# Side-chain replacements in a nanobody against a plant lipid transfer protein domain

The site poses a mixed chemical problem: hydrophobic helical side chains lie beside a charged arginine and a loop with exposed backbone groups. A binder has to cover the greasy surface while accommodating its polar neighbors. The target is a bifunctional inhibitor/plant lipid transfer protein/seed storage helical domain-containing protein from Magnoliopsida, and the binder is a 118-residue nanobody (VHH).

Target sequence: MKHFKSLTMLVLALMLLERVRSLEEQQVPIPTCASTFFSALIQLIPCRAAVAPFSPIPPSEACCNSLKALGQPCLCVLVNGPPISGVDRNMALQLPEKCTANFEPCDTMN

Starting binder: EVQLVESGGGLVQPGGSLTLSCAASGFTISNYLMAWYRQAPGKKRELVAGVIFEDWTLYMDSVKGRFTISRDNAKNSVYLQMNSLRAEDTAVYYCAAHDLAPPPLEYWGQGTLVTVSS

Folding the sequences together gives this model.
């Protein structure tokens, strides 16, 4: 009693569902940042300690909540904007991962 | 009444220096992002430099290394030290305050003219 064909059909169905889901995500218009540069920067003030150069400090709950509310397009505007002396670009780029936010990388967003 | 009053503008030769001052009244600058903007004739107003706290500063590429923004919370004032001035720095310079707390509010000064000419 071999269900090899049934398992293969299940795997194919799951792969097709994932491809359909991926196509729908790829067809979604790229969101833009509605905030001004300074408004977005002010919103990330709770992250000040976590984005300092070489900082060992993990982002606080307040930082992560502010990051999620700010959104990926506005984070990318800040990171790709003028350098800010107290903000390390690489530390700021690590915030989504550290906060368990599902942000796309900024280099793939215009 | 909230006011930002710029001073220190004038005529200066290329390569010269000026210090702009911005005195704030009616609010305390310590809770604001303080910035300098400029508008050259026929151009849109552009950001020059900004400061939050004592450690978050930013400059546009065209002025980086030549201009220095600073704040003095005790005097409730912001300064822009402009060195190695060039003709393209000719503009009306504006001081602005951007509120750090929601809802965002901004205040603007009336501007001070800087002319860099031989």
């Amino acid at each position: 009693m071999k269900h090899f064909k049934s398992l293969t059909m299940l795997v194919l169905a799951l792969m097709l569902l994932e491809r359909v889901r991926s196509l729908e995500e790829q067809q979604v218009p790229i969101p833009t940042c509605a905030s001004t540069f300074f408004s977005a920067l002010i919103q990330l003030i709770p992250c000040r300690a976590a984005v300092a150069p070489f900082s060992p400090i993990p982002p606080s709950e307040a930082c992560c909540n502010s990051l999620k509310a700010l959104g990926q397009p506005c984070l990318c505007v800040l990171v790709n904007g003028p350098p800010i002396s107290g903000v390390d670009r690489n530390m700021a780029l690590q915030l989504p991962e550290k906060c368990t936010a599902n942000f796309e990388p900024c280099d793939t967003m215009n | 009444e909230v006011q930002l009053v710029e001073s220190g503008g004038g005529l200066v030769q290329p390569g010269g220096s000026l210090t702009l001052s911005c005195a704030a009244s009616g609010f305390t600058i310590s809770n604001y992002l303080m910035a300098w903007y400029r508008q050259a004739p026929g151009k849109k107003r552009e950001l020059v430099a900004g400061v939050i706290f004592e450690d978050w500063t930013l400059y546009m590429d065209s002025v980086k290394g030549r201009f220095t923004i600073s704040r003095d919370n005790a005097k409730n004032s912001v300064y822009l030290q402009m060195n190695s001035l060039r003709a393209e720095d000719t503009a009306v310079y504006y001081c602005a305050a951007h509120d750090l707390a929601p809802p965002p509010l901004e205040y603007w000064g009336q501007g001070t003219l800087v002319t860099v000419s031989s």

All structures and binding outcomes here come from computation, not measurement. Numbering is sequential along each chain, with no antibody scheme. Each candidate carries replacements in the binder and is compared with the reference, the best design so far, which is initially the starting binder.

## 1. D55K

In a word, the prediction for D55K is worse, and by a wide margin. Binder D55, in CDR2, forms a salt bridge with target R48, while its backbone hydrogen-bonds to target S85 and G86. Lysine would put a positive charge beside that arginine, which may explain why the candidate has no reliable placement.

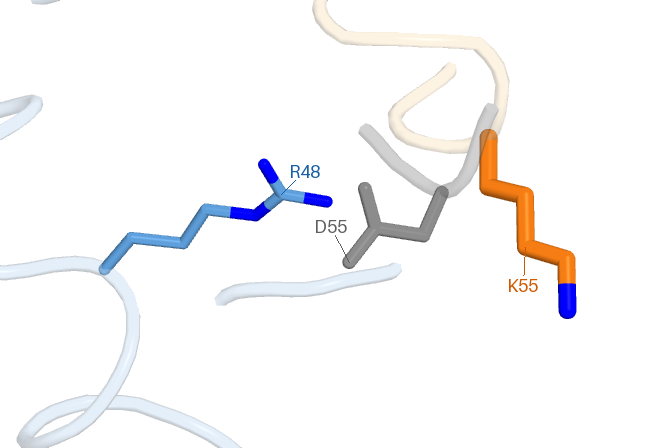
D55K laid onto the reference pose, with the old side chain in gray, the new one in orange and target R48 in blue. These views use one predicted model apiece and draw its polar contacts as dashes; only those that persist from model to model count as bonds in the text.

## 2. T57D + Y59G

For this binder, T57D + Y59G is predicted to hinder binding severely. In CDR2, T57 hydrogen-bonds to target S85 through both backbone and side chain, and Y59 grazes target P82 and P83. The new arrangement is uncertain. A charge beside the target loop or a more flexible binder backbone could each be responsible.

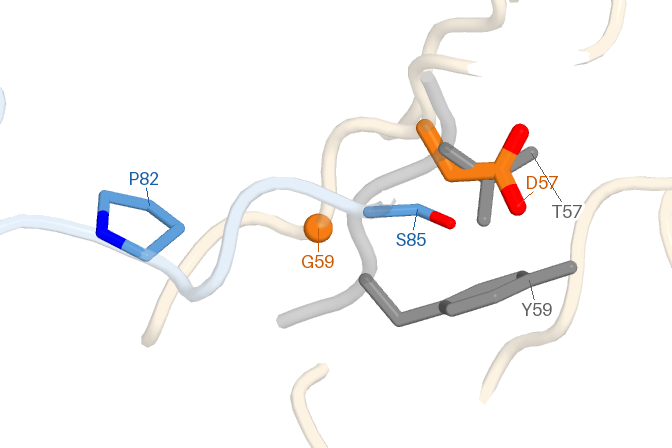
T57D + Y59G near target P82 and S85.

## 3. D55Q

When D55Q is modeled, the complex is strongly destabilized. Glutamine remains polar but is longer than aspartate and cannot form the salt bridge with target R48. No dependable pose emerges. Since a neutral side chain also fares badly, repulsion alone probably does not explain the lysine result.

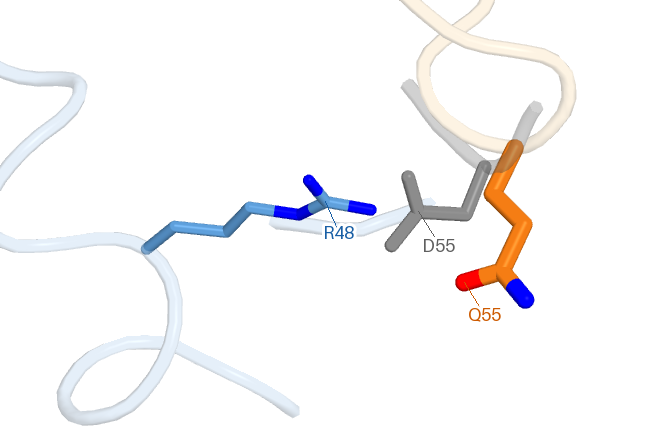
D55Q laid onto the reference pose beside target R48.

## 4. L33F + D55Q

As far as predicted binding goes, L33F + D55Q is highly detrimental. Binder L33, in CDR1, rests against target F38, but the phenylalanine replacing it cannot be located with confidence. D55Q is very damaging alone, so this candidate shows only that the larger ring does not rescue it.

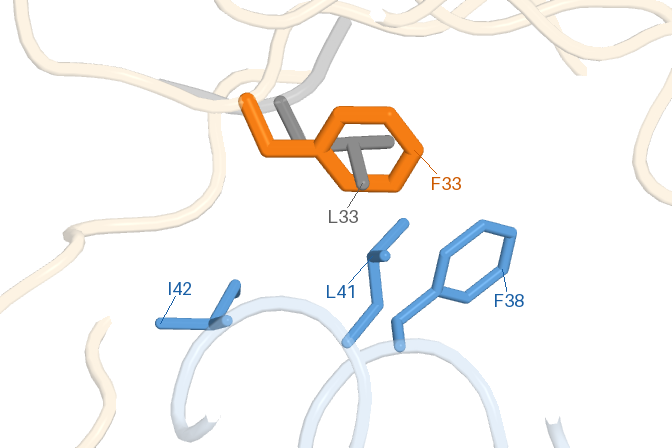
L33F with target F38, L41 and I42.

## 5. F53H + E54D

Summed up in a word, F53H + E54D is computed to be worse. In CDR2, F53 lies against target I45 and R48, whereas E54 has no consistent partner. The candidate's own contacts are unresolved. A smaller, more polar histidine plausibly covers target I45 less well, though the shortened acid may also contribute.

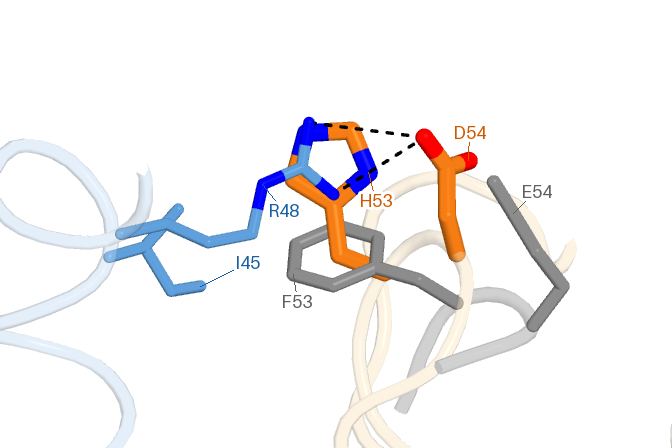
F53H + E54D with target I45 and R48.

## 6. F53Y

In this binder, F53Y is expected to hinder binding greatly. It adds just a hydroxyl to the ring that meets target I45 and R48, yet the binder no longer docks convincingly. The position may favor a wholly nonpolar ring, although the contacts do not explain the size of the loss.

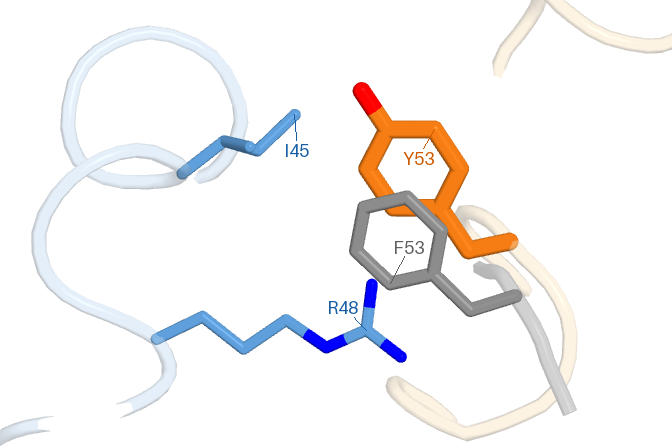
F53Y beside target I45 and R48.

## 7. L58F + L100F

Modeling L58F + L100F gives a destabilized complex. Binder L58 in CDR2 touches target F38, P82 and I84, and binder L100 in CDR3 covers target I42 and I45. Both replacements stay hydrophobic, so size or shape is the likelier problem. Without a trustworthy structure or separate replacements, neither can be singled out.

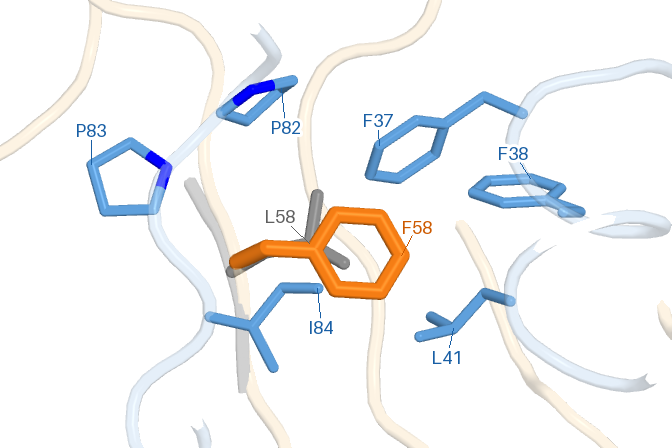
L58F among target F37, F38, L41, P82, P83 and I84.

## 8. T57M + H98W

Where binding the target is concerned, T57M + H98W is predicted to be beneficial. Binder M57 gives up threonine's side-chain hydrogen bond to target S85 but keeps the backbone bonds. In CDR3, W98 retains histidine's contact with target F38 and also reaches target I42, while binder framework residue Y37 now meets F38 too.

Fuller burial of the hydrophobic helix is a reasonable explanation, though the gain belongs to the pair. Both replacements carry forward into the new reference.

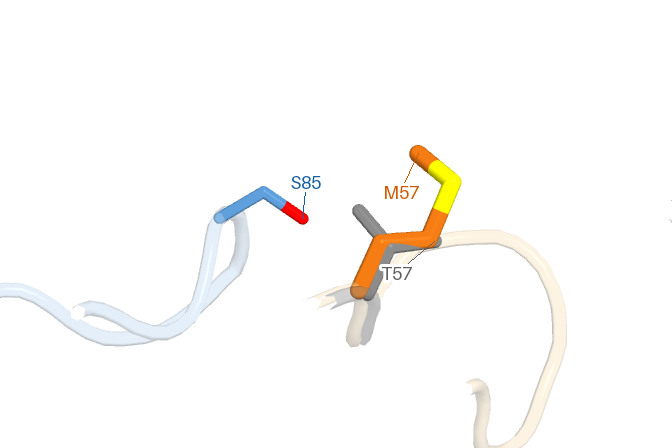
T57M next to target S85.

## 9. L33D + W56P

The short verdict on L33D + W56P is much worse, as modeled. In the reference, binder L33 contacts target F38 and I42. Binder W56, in CDR2, spans helix and loop, touching target L41, I45, R48, I84, G86 and V87 and hydrogen-bonding to the G86 backbone.

The candidate finds no settled orientation. Aspartate brings charge to a greasy surface, while proline removes the indole and constrains the backbone, so either could account for the loss.

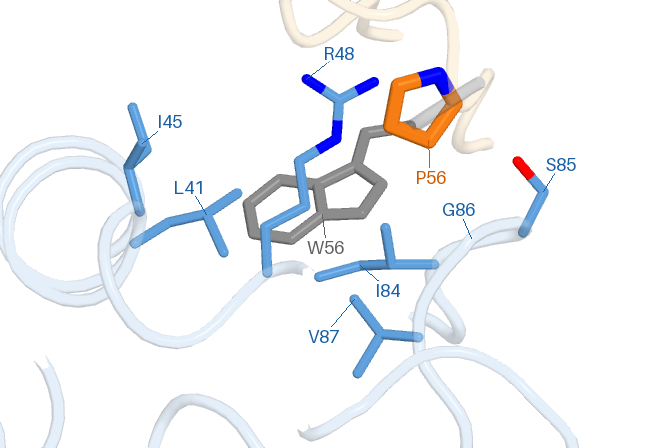
W56P laid onto the reference pose, with target L41, I45, R48 and I84 through V87.

## 10. L33Y + L58D

For this nanobody, L33Y + L58D sharply hinders predicted binding. Binder L33 and L58 both lean on target F38, with L58 also reaching target P82 and I84. Where the new side chains sit is unclear. Burying aspartate among those nonpolar groups is probably costly, and the bulkier tyrosine may add to the trouble.

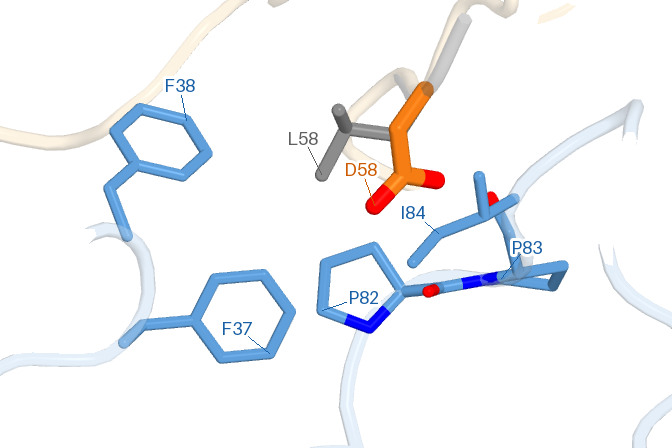
L58D laid onto the reference pose among target F37, F38, P82, P83 and I84.

## 11. D55F + L100Y

With D55F + L100Y modeled, the complex is greatly destabilized. Binder position 55 loses the charge that pairs with target R48, and position 100 presents a larger, partly polar ring where leucine meets target I42 and I45. No credible binding geometry results. This fits the other losses of D55, although tyrosine's share is unknown.

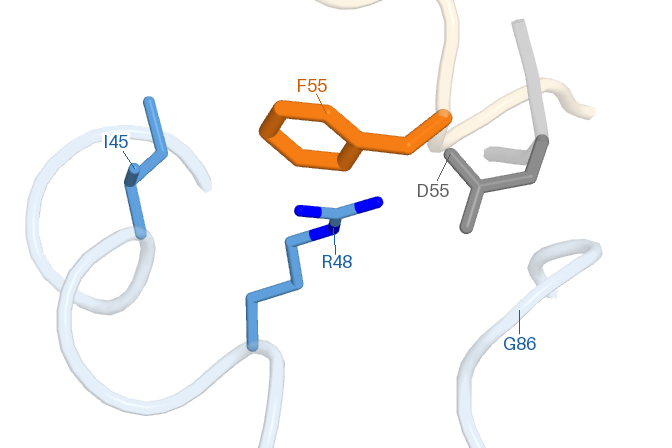
D55F with target I45, R48 and G86.

## 12. D99P

As far as binding the target goes, D99P is computed to be beneficial. This CDR3 position only brushes target I42, before and after, so direct contacts do not explain the gain. Proline may stiffen the loop between binder W98 and L100 in a useful shape. The candidate becomes the reference.

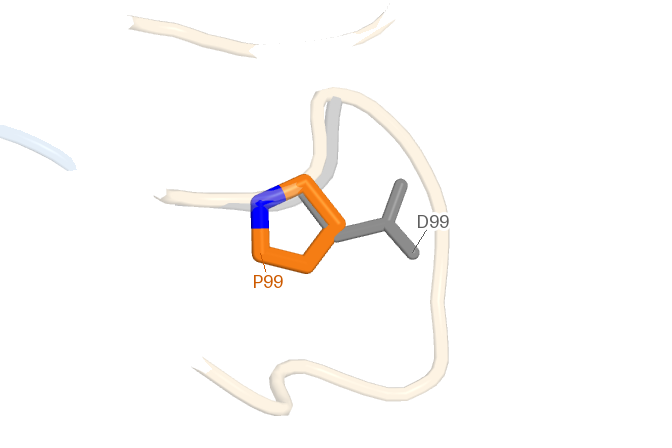
D99P, with no target residue near enough to be drawn.

## 13. M57I + Y59M

One word for the predicted effect of M57I + Y59M is better. Binder I57 keeps the backbone hydrogen bonds to target S85, while binder M59 loses tyrosine's faint contact with target P82 and P83. The bond from binder W56 to the target G86 backbone, seen earlier but apparently borderline, is picked up here, and binder L58 loses contact with target F38.

A β-branched isoleucine may favor the extended backbone that pairs with the target loop, but neither replacement is tested alone. Both carry forward into the reference.

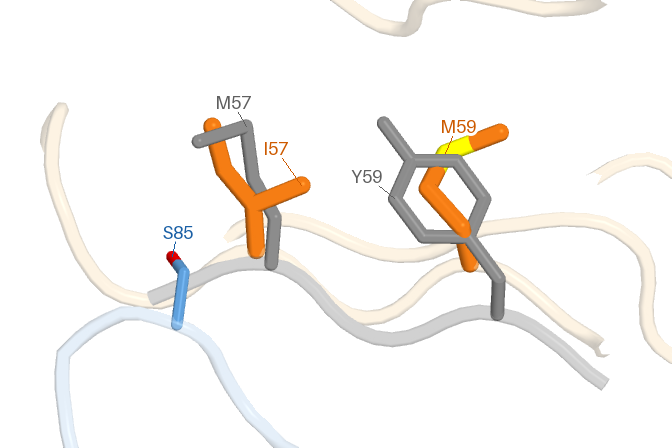
M57I + Y59M near target S85.

## 14. W56F + P99W

For this binder, W56F + P99W is expected to hinder binding badly. In the reference, binder W56 touches target L44 as well as its earlier partners, while binder P99 only skims target I42. The candidate cannot be placed reliably. It shrinks a central aromatic group and removes the favorable proline, and either could matter.

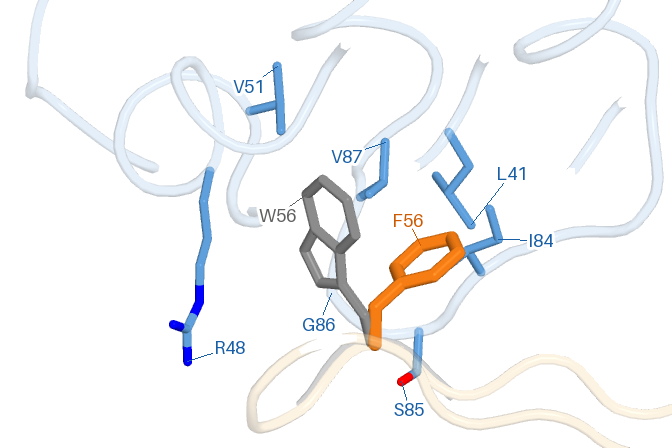
W56F laid onto the reference pose, with target L41, R48, V51 and I84 through V87.

## 15. W56F

When W56F is modeled alone, the complex is again severely destabilized. The pose remains doubtful even with binder P99 in place. Phenylalanine lacks the indole NH that can bond to the target G86 backbone, and it offers less surface to bridge helix and loop. Aromatic character alone appears insufficient.

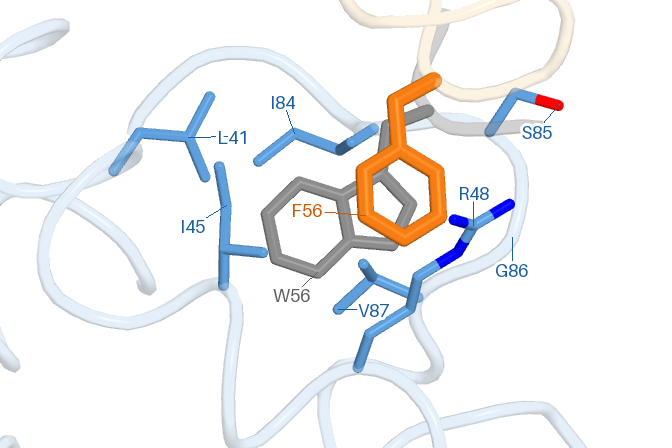
W56F among target L41, I45, R48 and I84 through V87.

## 16. I52L + L58N

In terms of predicted binding, I52L + L58N is very detrimental. Binder I52, in CDR2, sits against target L41 and I45, and binder L58 now lies on target F37, P82 and I84. No firm contacts can be assigned afterward. Polar asparagine in a nonpolar setting is the more drastic change and so the likelier cause.

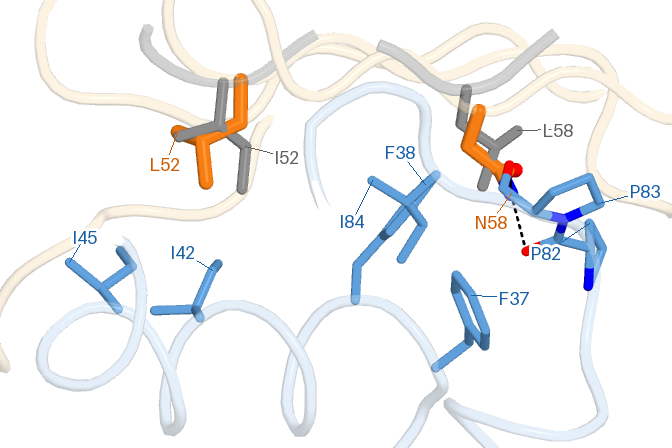
I52L + L58N with target F37, F38, I42, I45 and P82 through I84.

## 17. I52L + M59Y

Put in a word, I52L + M59Y is neutral in the prediction. Binder L52 keeps target I45 but loses L41, and the restored binder Y59 lightly touches target P82 and P83. Binder L58 trades target F37 for F38, and binder framework residue M60 loses target P82.

Leucine thus seems tolerable at position 52, which points further toward L58N in the previous candidate, though tyrosine could be compensating here. The reference is unchanged.

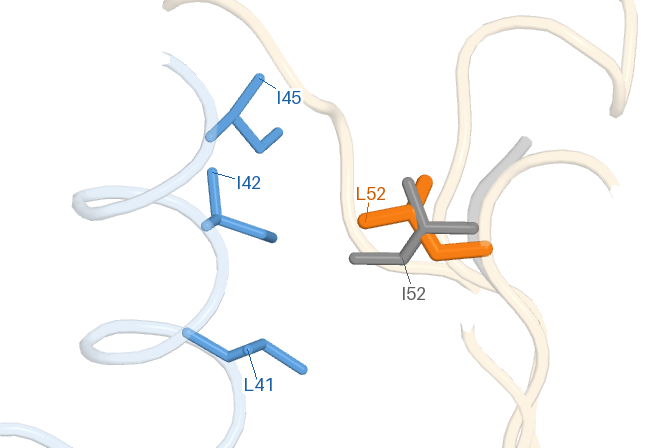
I52L with target L41, I42 and I45.

## 18. A35T + F53E

As far as modeled binding goes, A35T + F53E is strongly detrimental. Binder A35, in CDR1, fits against target F38, where threonine may be too large. Glutamate at binder position 53 could in principle pair with target R48, but it sacrifices the ring covering target I45. No well-defined complex is predicted, and the two effects cannot be separated.

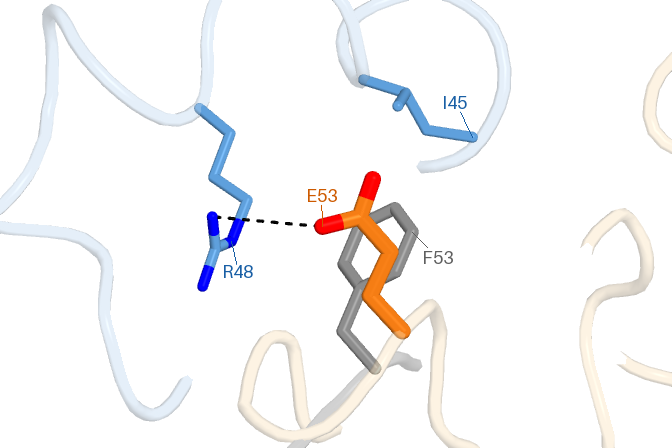
F53E beside target I45 and R48.

## The best design and what the target favors

Candidate 13 is the best overall, differing from the start by T57I + Y59M + H98W + D99P. Its predicted binding is far better than the starting binder's, and its modeled interface is moderately confident.

Final sequence: EVQLVESGGGLVQPGGSLTLSCAASGFTISNYLMAWYRQAPGKKRELVAGVIFEDWILMMDSVKGRFTISRDNAKNSVYLQMNSLRAEDTAVYYCAAWPLAPPPLEYWGQGTLVTVSS

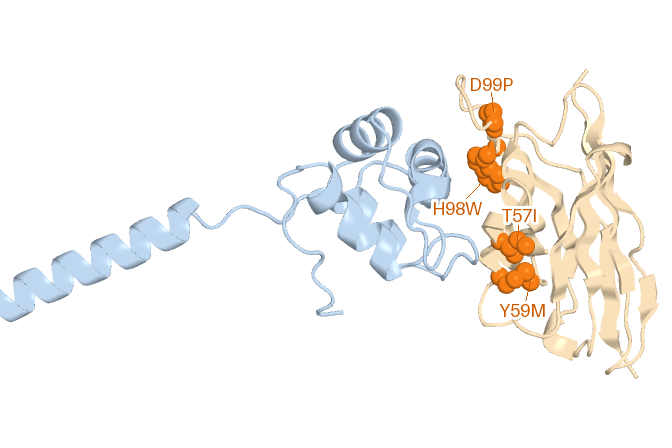
The final complex, with the target in pale blue, the binder in pale orange and side chains that differ from the start as orange spheres.

The predictions favor a CDR2 that joins the target's helix to its loop. That means tryptophan at binder position 56 to span both, aspartate at 55 to pair with target R48, and phenylalanine at 53 to cover target I45 and R48. Binder position 57 bonds to target S85 through its backbone and can do without a hydroxyl.

Around that core, the models prefer nonpolar cover. Binder L33, A35, Y37, L47 and W98 surround target F38, binder I52 and L100 cover target L41, I42 and I45 between them, and binder L58 and M60 meet the loop at target P82. Proline at binder position 99 is favored despite little contact.

The clearest things to avoid are losing the acid at binder position 55, shrinking the indole at 56 and adding polarity at 53. Charged, polar or bulkier side chains at binder positions 33, 58 and 100 also look unfavorable, though that evidence comes only from combined replacements.